The target was a DUF2141 domain-containing protein from Psychroflexus.

Target sequence: MRIVLISMIALMTSFSGSAQKFNLKVVIEDIEKSKGIIYMSLHDKADGYPSDEEKAVRTAQIKDFGSQAEFTFENLDQGEYAVSVFQDLNGNTEMDTNFFGFPQEPVGASNMTSLGRPNFSKCKFKLDKNSTISVQYMN

Starting minibinder sequence: SEKRRVIEEYAEKIFFAYKNGDKEELAKLMRELAKKMEKDDYDDDELEFLKKALIKLFIENGAVDELGMALAIYRTIVKEMMYLAFRKGRR

This is the structural model for those sequences.
């Protein structure tokens, strides 16, 4: 019992010297079509944002969701990040198109609330505590 | 600027394709512009210029009652550019 207790104390003091990690919950609200797959990418630099998954620090897919979807990225270092989201409505169903014949697949990015060019400097946010962010689909 | 000249050229062709009822040419021009804006990294100032150019063309040609369509064309082009940006390398 003493040897195990000493080992536990030593491990606890070692962990107390480690850099703190944070969780990031990403929420997508007001989903109009609860179908297909939502693809999420988390980036920590401009290179590759918003689409290059090989340059992303994390990626996620959400397949079962309703009018909201959420995903939590765990154990992230403190730093600056940007999120990109798109919903692939394509499955075995016909894709909805608008009057002009264009597909209506939703896209979103952190800190973007209107149509525009996504880039890391516009979309970035600082992660320095456990956080929740909301991503709106741009219409 | 070169990007604004491109916007003006496309906006004019798009407007007249719309007024002529040429849906295939309209969609083609909109898709071409969206691809070019994504490829050449058009920024938000250039996107705003596109919106204004389309509105101006509708007003100048007596189509003020169709400004909802000018905005629909604008939004469709920008959404296509964004869609291409988010799916780059997957098409």
């Amino acid at each position: 019992m003493r040897i195990v207790l000493i080992s536990m104390i030593a491990l606890m003091t070692s962990f107390s010297g480690s850099a703190q990690k944070f969780n990031l919950k990403v929420v997508i609200e007001d989903i109009e079509k609860s179908k297909g797959i939502i693809y999420m990418s988390l980036h920590d630099k401009a290179d590759g944002y918003p689409s290059d998954e090989e340059k992303a620090v994390r990626t996620a897919q959400i397949k079962d969701f309703g009018s909201q979807a959420e995903f939590t990225f765990e154990n992230l270092d403190q730093g600056e990040y940007a999120v990109s989201v798109f919903q692939d409505l394509n499955g075995n169903t016909e894709m909805d198109t608008n009057f002009f014949g264009f597909p209506q697949e939703p896209v979103g990015a952190s800190n973007m609330t209107s149509l525009g060019r996504p880039n890391f400097s516009k979309c970035k946010f600082k992660l320095d505590k456990n956080s929740t962010i909301s991503v709106q689909y741009m219409n | 600027s070169e990007k604004r000249r491109v916007i003006e050229e496309y906006a004019e062709k798009i407007f007249f394709a719309y007024k002529n009822g040429d849906k295939e040419e309209l969609a083609k021009l909109m898709r071409e512009l969206a691809k070019k804006m994504e490829k050449d990294d058009y920024d938000d100032d250039e996107l705003e210029f596109l919106k204004k150019a389309l509105i101006k063309l509708f007003i100048e040609n007596g189509a003020v009652d169709e400004l909802g369509m000018a905005l629909a064309i604008y939004r469709t082009i920008v959404k296509e550019m964004m869609y291409l940006a988010f799916r780059k390398g997957r098409r």

All structures and binding outcomes described here were predicted computationally, and none was measured.

## Design 1: position 85

The edit p.Ala85Met replaced an alanine in binder helix 4 whose backbone hydrogen-bonded to target Ser51. It boosted predicted affinity, and this design became the parent sequence. Met85 kept that bond and reached target Pro50, Arg117 and Pro118, probably covering surface that alanine was too short to bury.

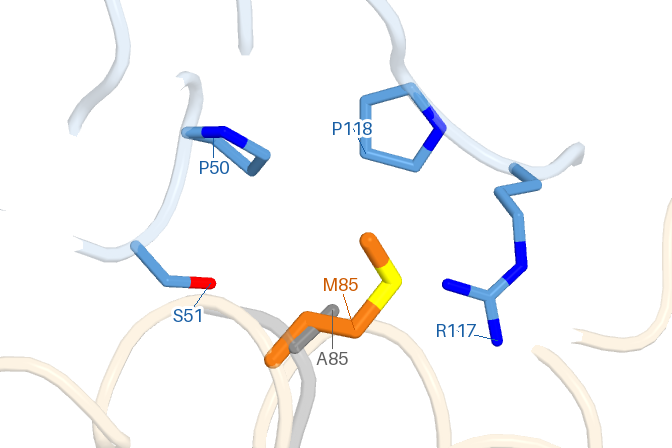
The p.Ala85Met edit, with the old side chain in gray, the new one in orange, and target Pro50, Ser51, Arg117 and Pro118 in blue. Throughout, dashed lines are the polar contacts of just the one model drawn; the text follows the consensus of the predictions, so the two can differ.

## Design 2: positions 30 and 82

In p.Met30Arg + p.Met82Tyr, the first methionine had touched target Phe100 and Phe102, and the second target Val107 and Met138. The variant showed essentially unchanged predicted binding and was not kept. Tyr82 packed more widely and hydrogen-bonded to the target's Gly116 backbone, while Arg30 traded phenylalanine packing for a bond to its Phe100 backbone. Gains and losses may have cancelled.

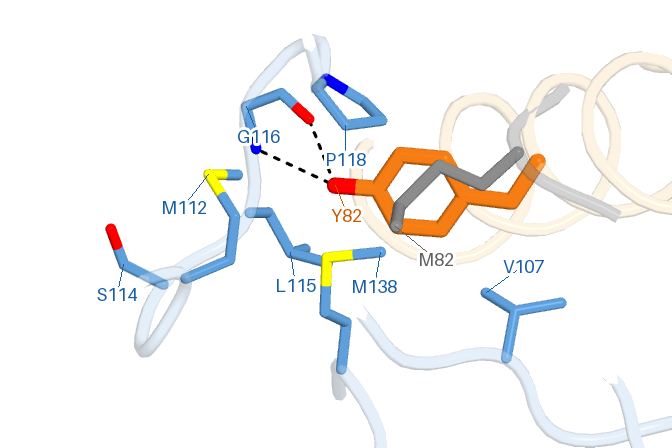
The p.Met82Tyr edit beside target Val107, Leu115, Gly116, Pro118 and Met138.

## Design 3: position 27

The edit p.Ala27Arg enlarged a helix 2 residue resting against target Phe102. Versus the parent sequence, the variant was predicted to bind about equally well, so alanine stayed. Arg27 touched target Gly101 as well as Phe102, apparently to little effect.

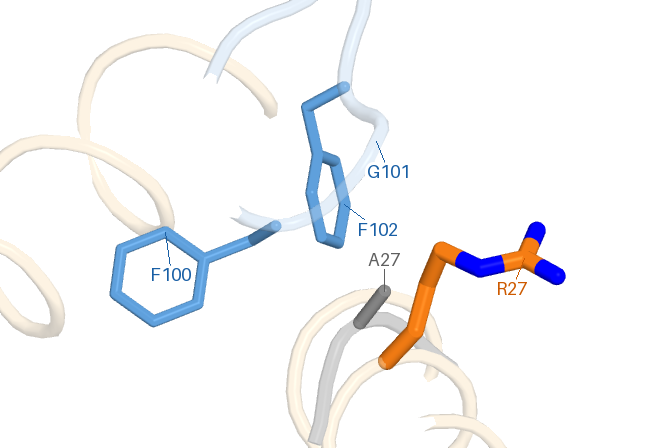
The p.Ala27Arg edit near target Phe100, Gly101 and Phe102.

## Design 4: position 83

With p.Tyr83Gln, helix 4 gave up a ring that lay against target Glu105 and Val107. The edit spared predicted affinity and was not carried forward. Gln83 contacted target Gln104 and Glu105, hydrogen-bonding to the latter's backbone, which may have compensated for the ring.

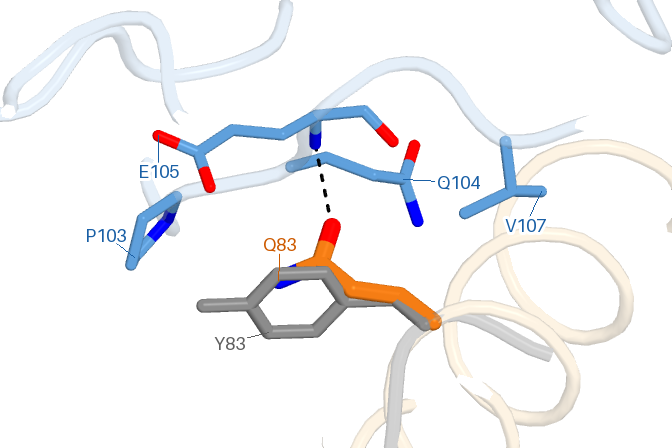
The p.Tyr83Gln edit with target Gln104, Glu105 and Val107.

## Design 5: position 41

The edit p.Asp41Gly removed a loop side chain that formed a salt bridge with target Arg117. The variant showed better predicted binding and became the parent sequence. Gly41 hardly reached that arginine, but elsewhere binder Arg75 and Thr76 gained hydrogen bonds to target Asn139 and Asn98, while contacts with target Gln104 were lost. Glycine's flexibility may have let the binder settle differently, outweighing the salt bridge.

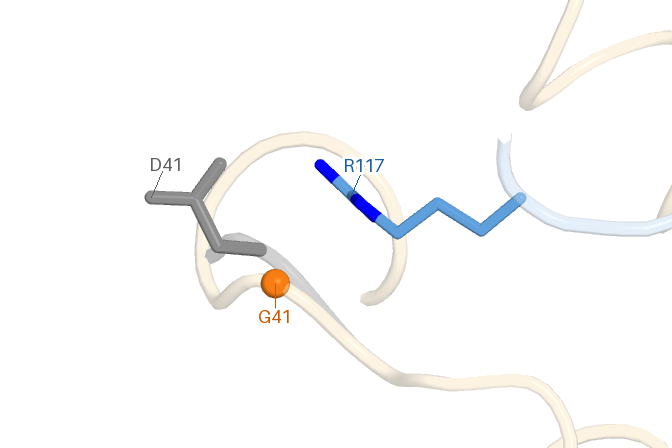
The p.Asp41Gly edit next to target Arg117.

## Design 6: positions 75 and 85

Next came p.Arg75Tyr + p.Met85Tyr. Arg75 had contacted target Leu115 and Asn139, and Met85 had covered target Pro50, Arg117 and Pro118. Versus the parent sequence, this variant was predicted to be the weaker binder and was dropped.

Tyr75 held only target Leu115. Tyr85 left target Pro50 and hydrogen-bonded to target Arg117, which lost its bonds to the binder backbone at Met37 and Glu38. The ring may have disturbed that arginine, although neither edit was tried alone.

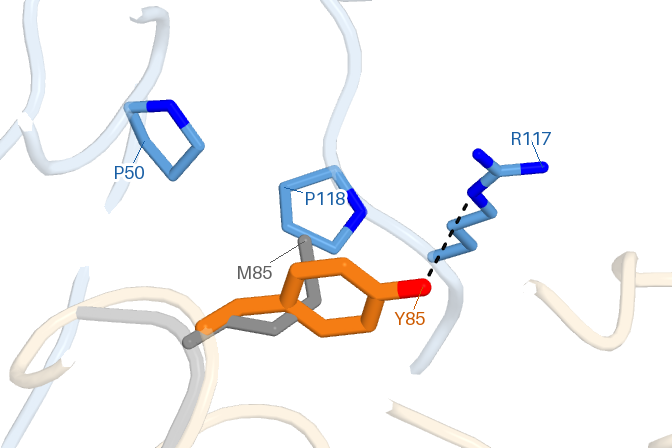
The p.Met85Tyr edit with target Pro50, Arg117 and Pro118.

## Design 7: positions 63 and 75

The pair p.Ala63Leu + p.Arg75Glu changed a loop alanine with no lasting target contact and the arginine touching target Leu115 and Asn139. It left computed affinity about level and was set aside. Leu63 remained unengaged, while Glu75 kept the leucine contact but not the Asn139 bond, suggesting that neither this bond nor the positive charge was essential.

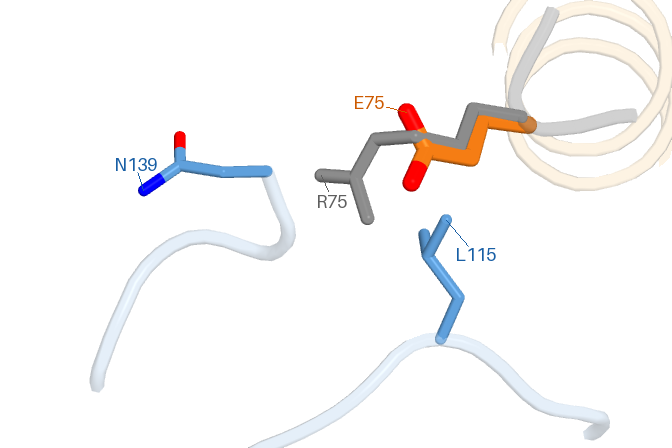
The p.Arg75Glu edit near target Leu115 and Asn139.

## Design 8: position 37

The edit p.Met37Ser shortened a helix 2 residue whose backbone hydrogen-bonded to target Arg117. The variant showed similar modelled binding, and methionine stayed. Ser37 made the same bond, presumably because it needed only main-chain atoms.

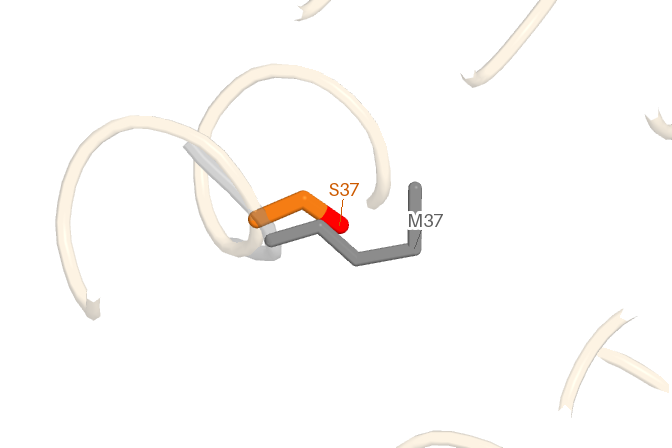
The p.Met37Ser edit, with no target residue near enough to be drawn.

## Design 9: positions 80 and 86

In p.Glu80Leu + p.Phe86Ile, the glutamate had leaned on target Phe102, and the phenylalanine had sat among target Pro50, Ser84, Val85, Phe86, Val107, Gly108 and Pro118. Versus the parent sequence, the variant was predicted to be the stronger binder, and both edits were kept.

Leu80 still met target Phe102, while Ile86 retained target Pro50, Ser84, Phe86 and Val107. Leucine plausibly suited an aromatic neighbor better than a carboxylate did, or isoleucine fitted more comfortably. Neither edit could be credited alone.

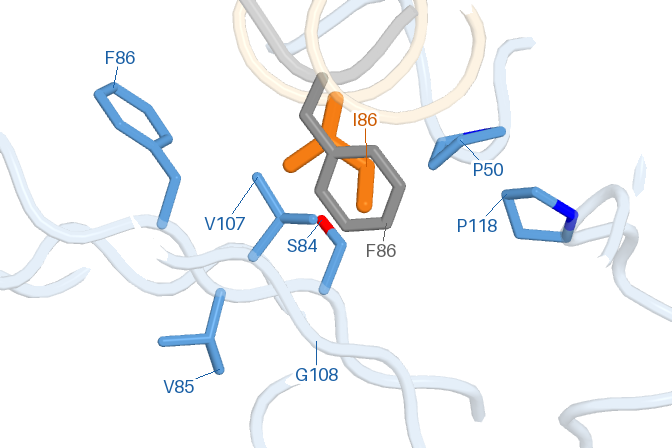
The binder's p.Phe86Ile edit among target Pro50, Ser84, Phe86 and Val107.

## Design 10: position 79

The edit p.Lys79Leu replaced a helix 4 lysine that hydrogen-bonded to target Gln104 and touched target Leu115. It had little effect on predicted affinity and was not adopted. Leu79 lay against target Leu115, Met138 and Asn139, seemingly an even exchange of a polar bond for packing.

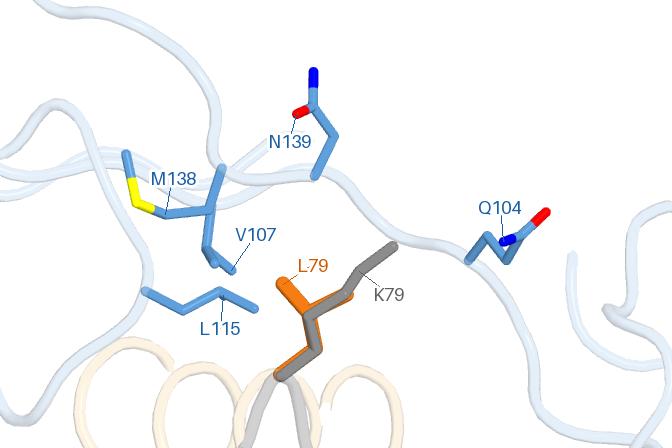
The p.Lys79Leu edit with target Gln104, Leu115, Met138 and Asn139.

## Design 11: position 83 again

The edit p.Tyr83Gln recurred in the newer parent sequence, where tyrosine hydrogen-bonded to target Glu105 and packed against it and Val107. The variant again showed about the same predicted binding, and tyrosine stayed. Gln83 bonded to the target's Glu105 backbone and touched Val107, so it probably did much the same job.

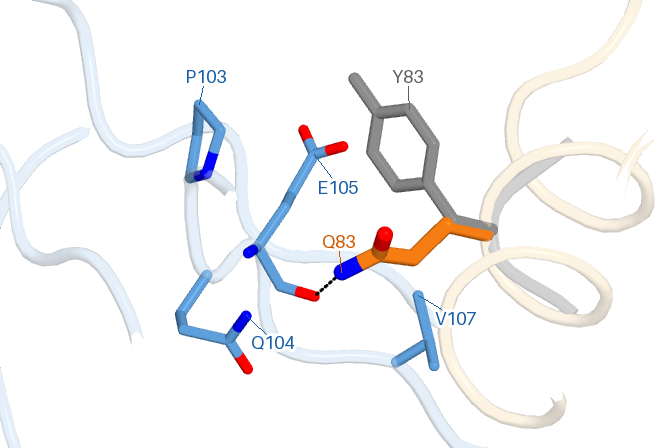
The p.Tyr83Gln edit beside target Pro103, Gln104, Glu105 and Val107.

## Design 12: position 69

With p.Met69Phe, a ring replaced a helix 4 methionine spanning target Phe99 and Phe100. The variant was computed to be about as good a binder as the parent sequence, which was retained. Phe69 touched only target Phe99, so any benefit of aromatic pairing may have been offset by narrower coverage.

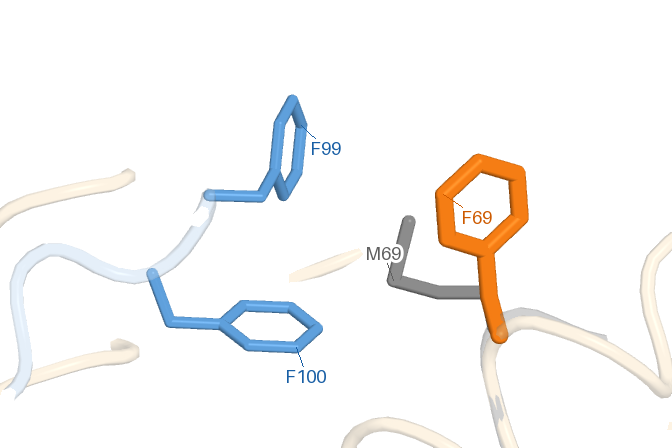
The p.Met69Phe edit with target Phe99 and Phe100.

## Design 13: position 44

The edit p.Asp44Glu lengthened a helix 3 residue that hydrogen-bonded to the target's Arg117 backbone and formed a salt bridge with its Lys122. It compromised predicted affinity and was rejected. Glu44 kept both interactions, so the contacts did not explain the decline. Perhaps the longer chain paid more to hold the same geometry.

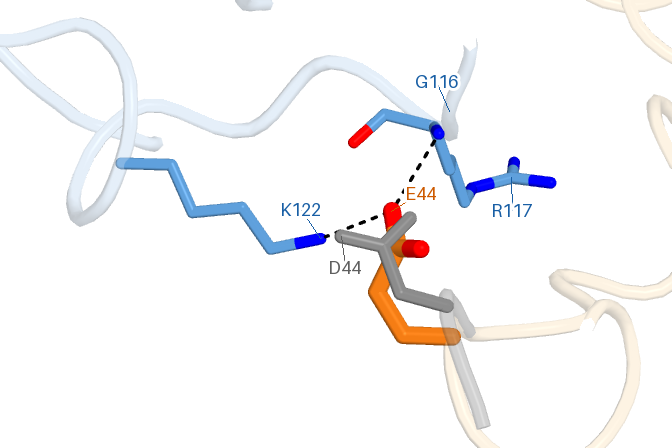
The p.Asp44Glu edit near target Gly116, Arg117 and Lys122.

## Design 14: positions 31 and 44

The pair p.Arg31Glu + p.Asp44Asn altered a helix 2 arginine lying on target Phe102 and the aspartate linking target Arg117 and Lys122. The variant showed poorer predicted binding and was discarded. Glu31 kept its packing and Asn44 its hydrogen bond, but the salt bridge disappeared. That loss was a plausible cause, though the charge reversal at position 31 could have contributed.

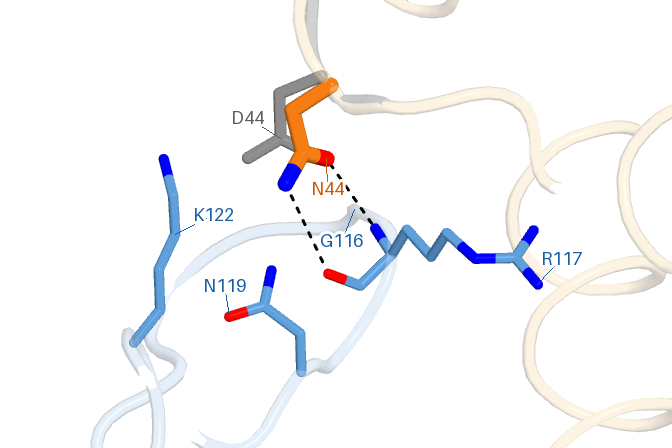
The p.Asp44Asn edit with target Arg117, Asn119 and Lys122.

## Design 15: position 80

The edit p.Leu80Lys placed a positive charge where leucine had touched target Phe102. Versus the parent sequence, the variant was predicted to be a comparable binder, and leucine stayed. Lys80 kept that contact, probably through its hydrocarbon stem. Its new salt bridge to target Glu105 may merely have replaced the hydrogen bond that binder Tyr83 lost there.

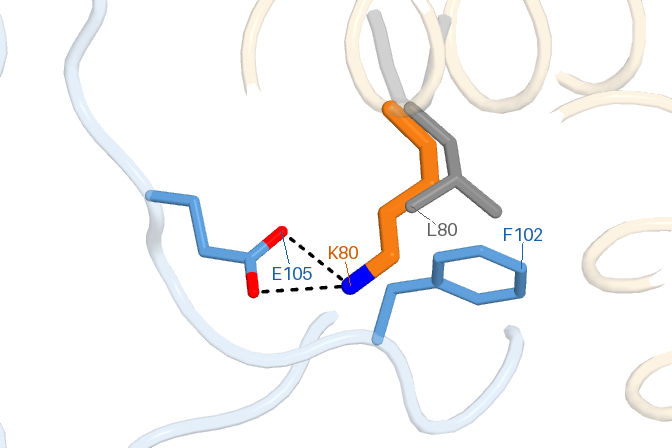
The p.Leu80Lys edit with target Phe102 and Glu105.

## Design 16: position 47

The edit p.Leu47Trp enlarged a helix 3 residue seated against target Gly116. It severely compromised predicted affinity and was not kept. Trp47 found no stable target contact, and the binder backbone at Met37, Glu38 and Tyr42 lost its hydrogen bonds to target Arg117. The indole was probably too bulky and displaced this part of the binder.

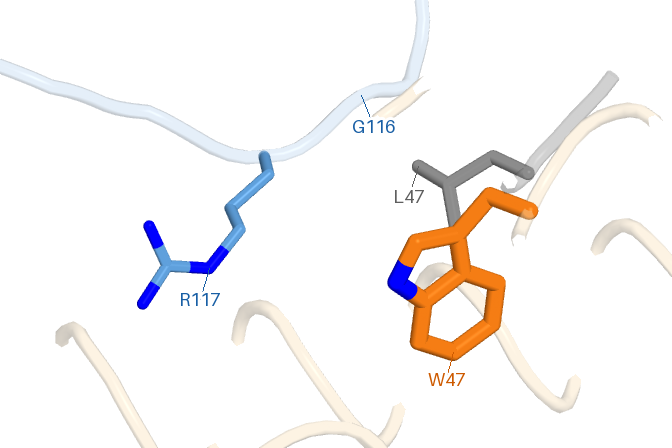
The p.Leu47Trp edit near target Gly116 and Arg117.

## The resulting binder

Design 9 was the best overall, carrying p.Asp41Gly + p.Glu80Leu + p.Ala85Met + p.Phe86Ile. It was predicted to bind far better than the starting minibinder, with a confidently modelled interface.

Final sequence: SEKRRVIEEYAEKIFFAYKNGDKEELAKLMRELAKKMEKDGYDDDELEFLKKALIKLFIENGAVDELGMALAIYRTIVKLMMYLMIRKGRR

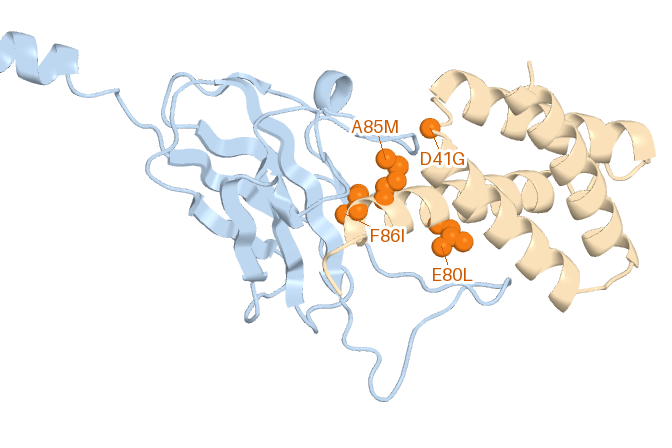
The final complex, with the target in pale blue, the binder in pale orange, and side chains that differ from the start as orange spheres.

The predictions favored a largely nonpolar face on binder helix 4: flexible Met85 over target Pro50, Arg117 and Pro118, together with the jointly introduced Leu80 and Ile86. Binder Met82 covered target Val107 and Leu115, while Leu26, Met30, Met69 and Ile73 gathered around target Phe100. Near target Arg117, the predictions favored glycine at binder position 41, a short acidic aspartate at 44 and leucine at 47.

Binder positions 27, 37, 69, 79 and 83 tolerated the substitutions tried, and position 80 accepted lysine, so extra contacts alone did not ensure a predicted gain. The changes to avoid were lengthening Asp44, neutralizing it alongside a charge reversal at 31, pairing tyrosines at 75 and 85, and above all placing tryptophan at 47. Both designs that broke the binder's backbone hydrogen bonds to target Arg117 were predicted to bind more weakly.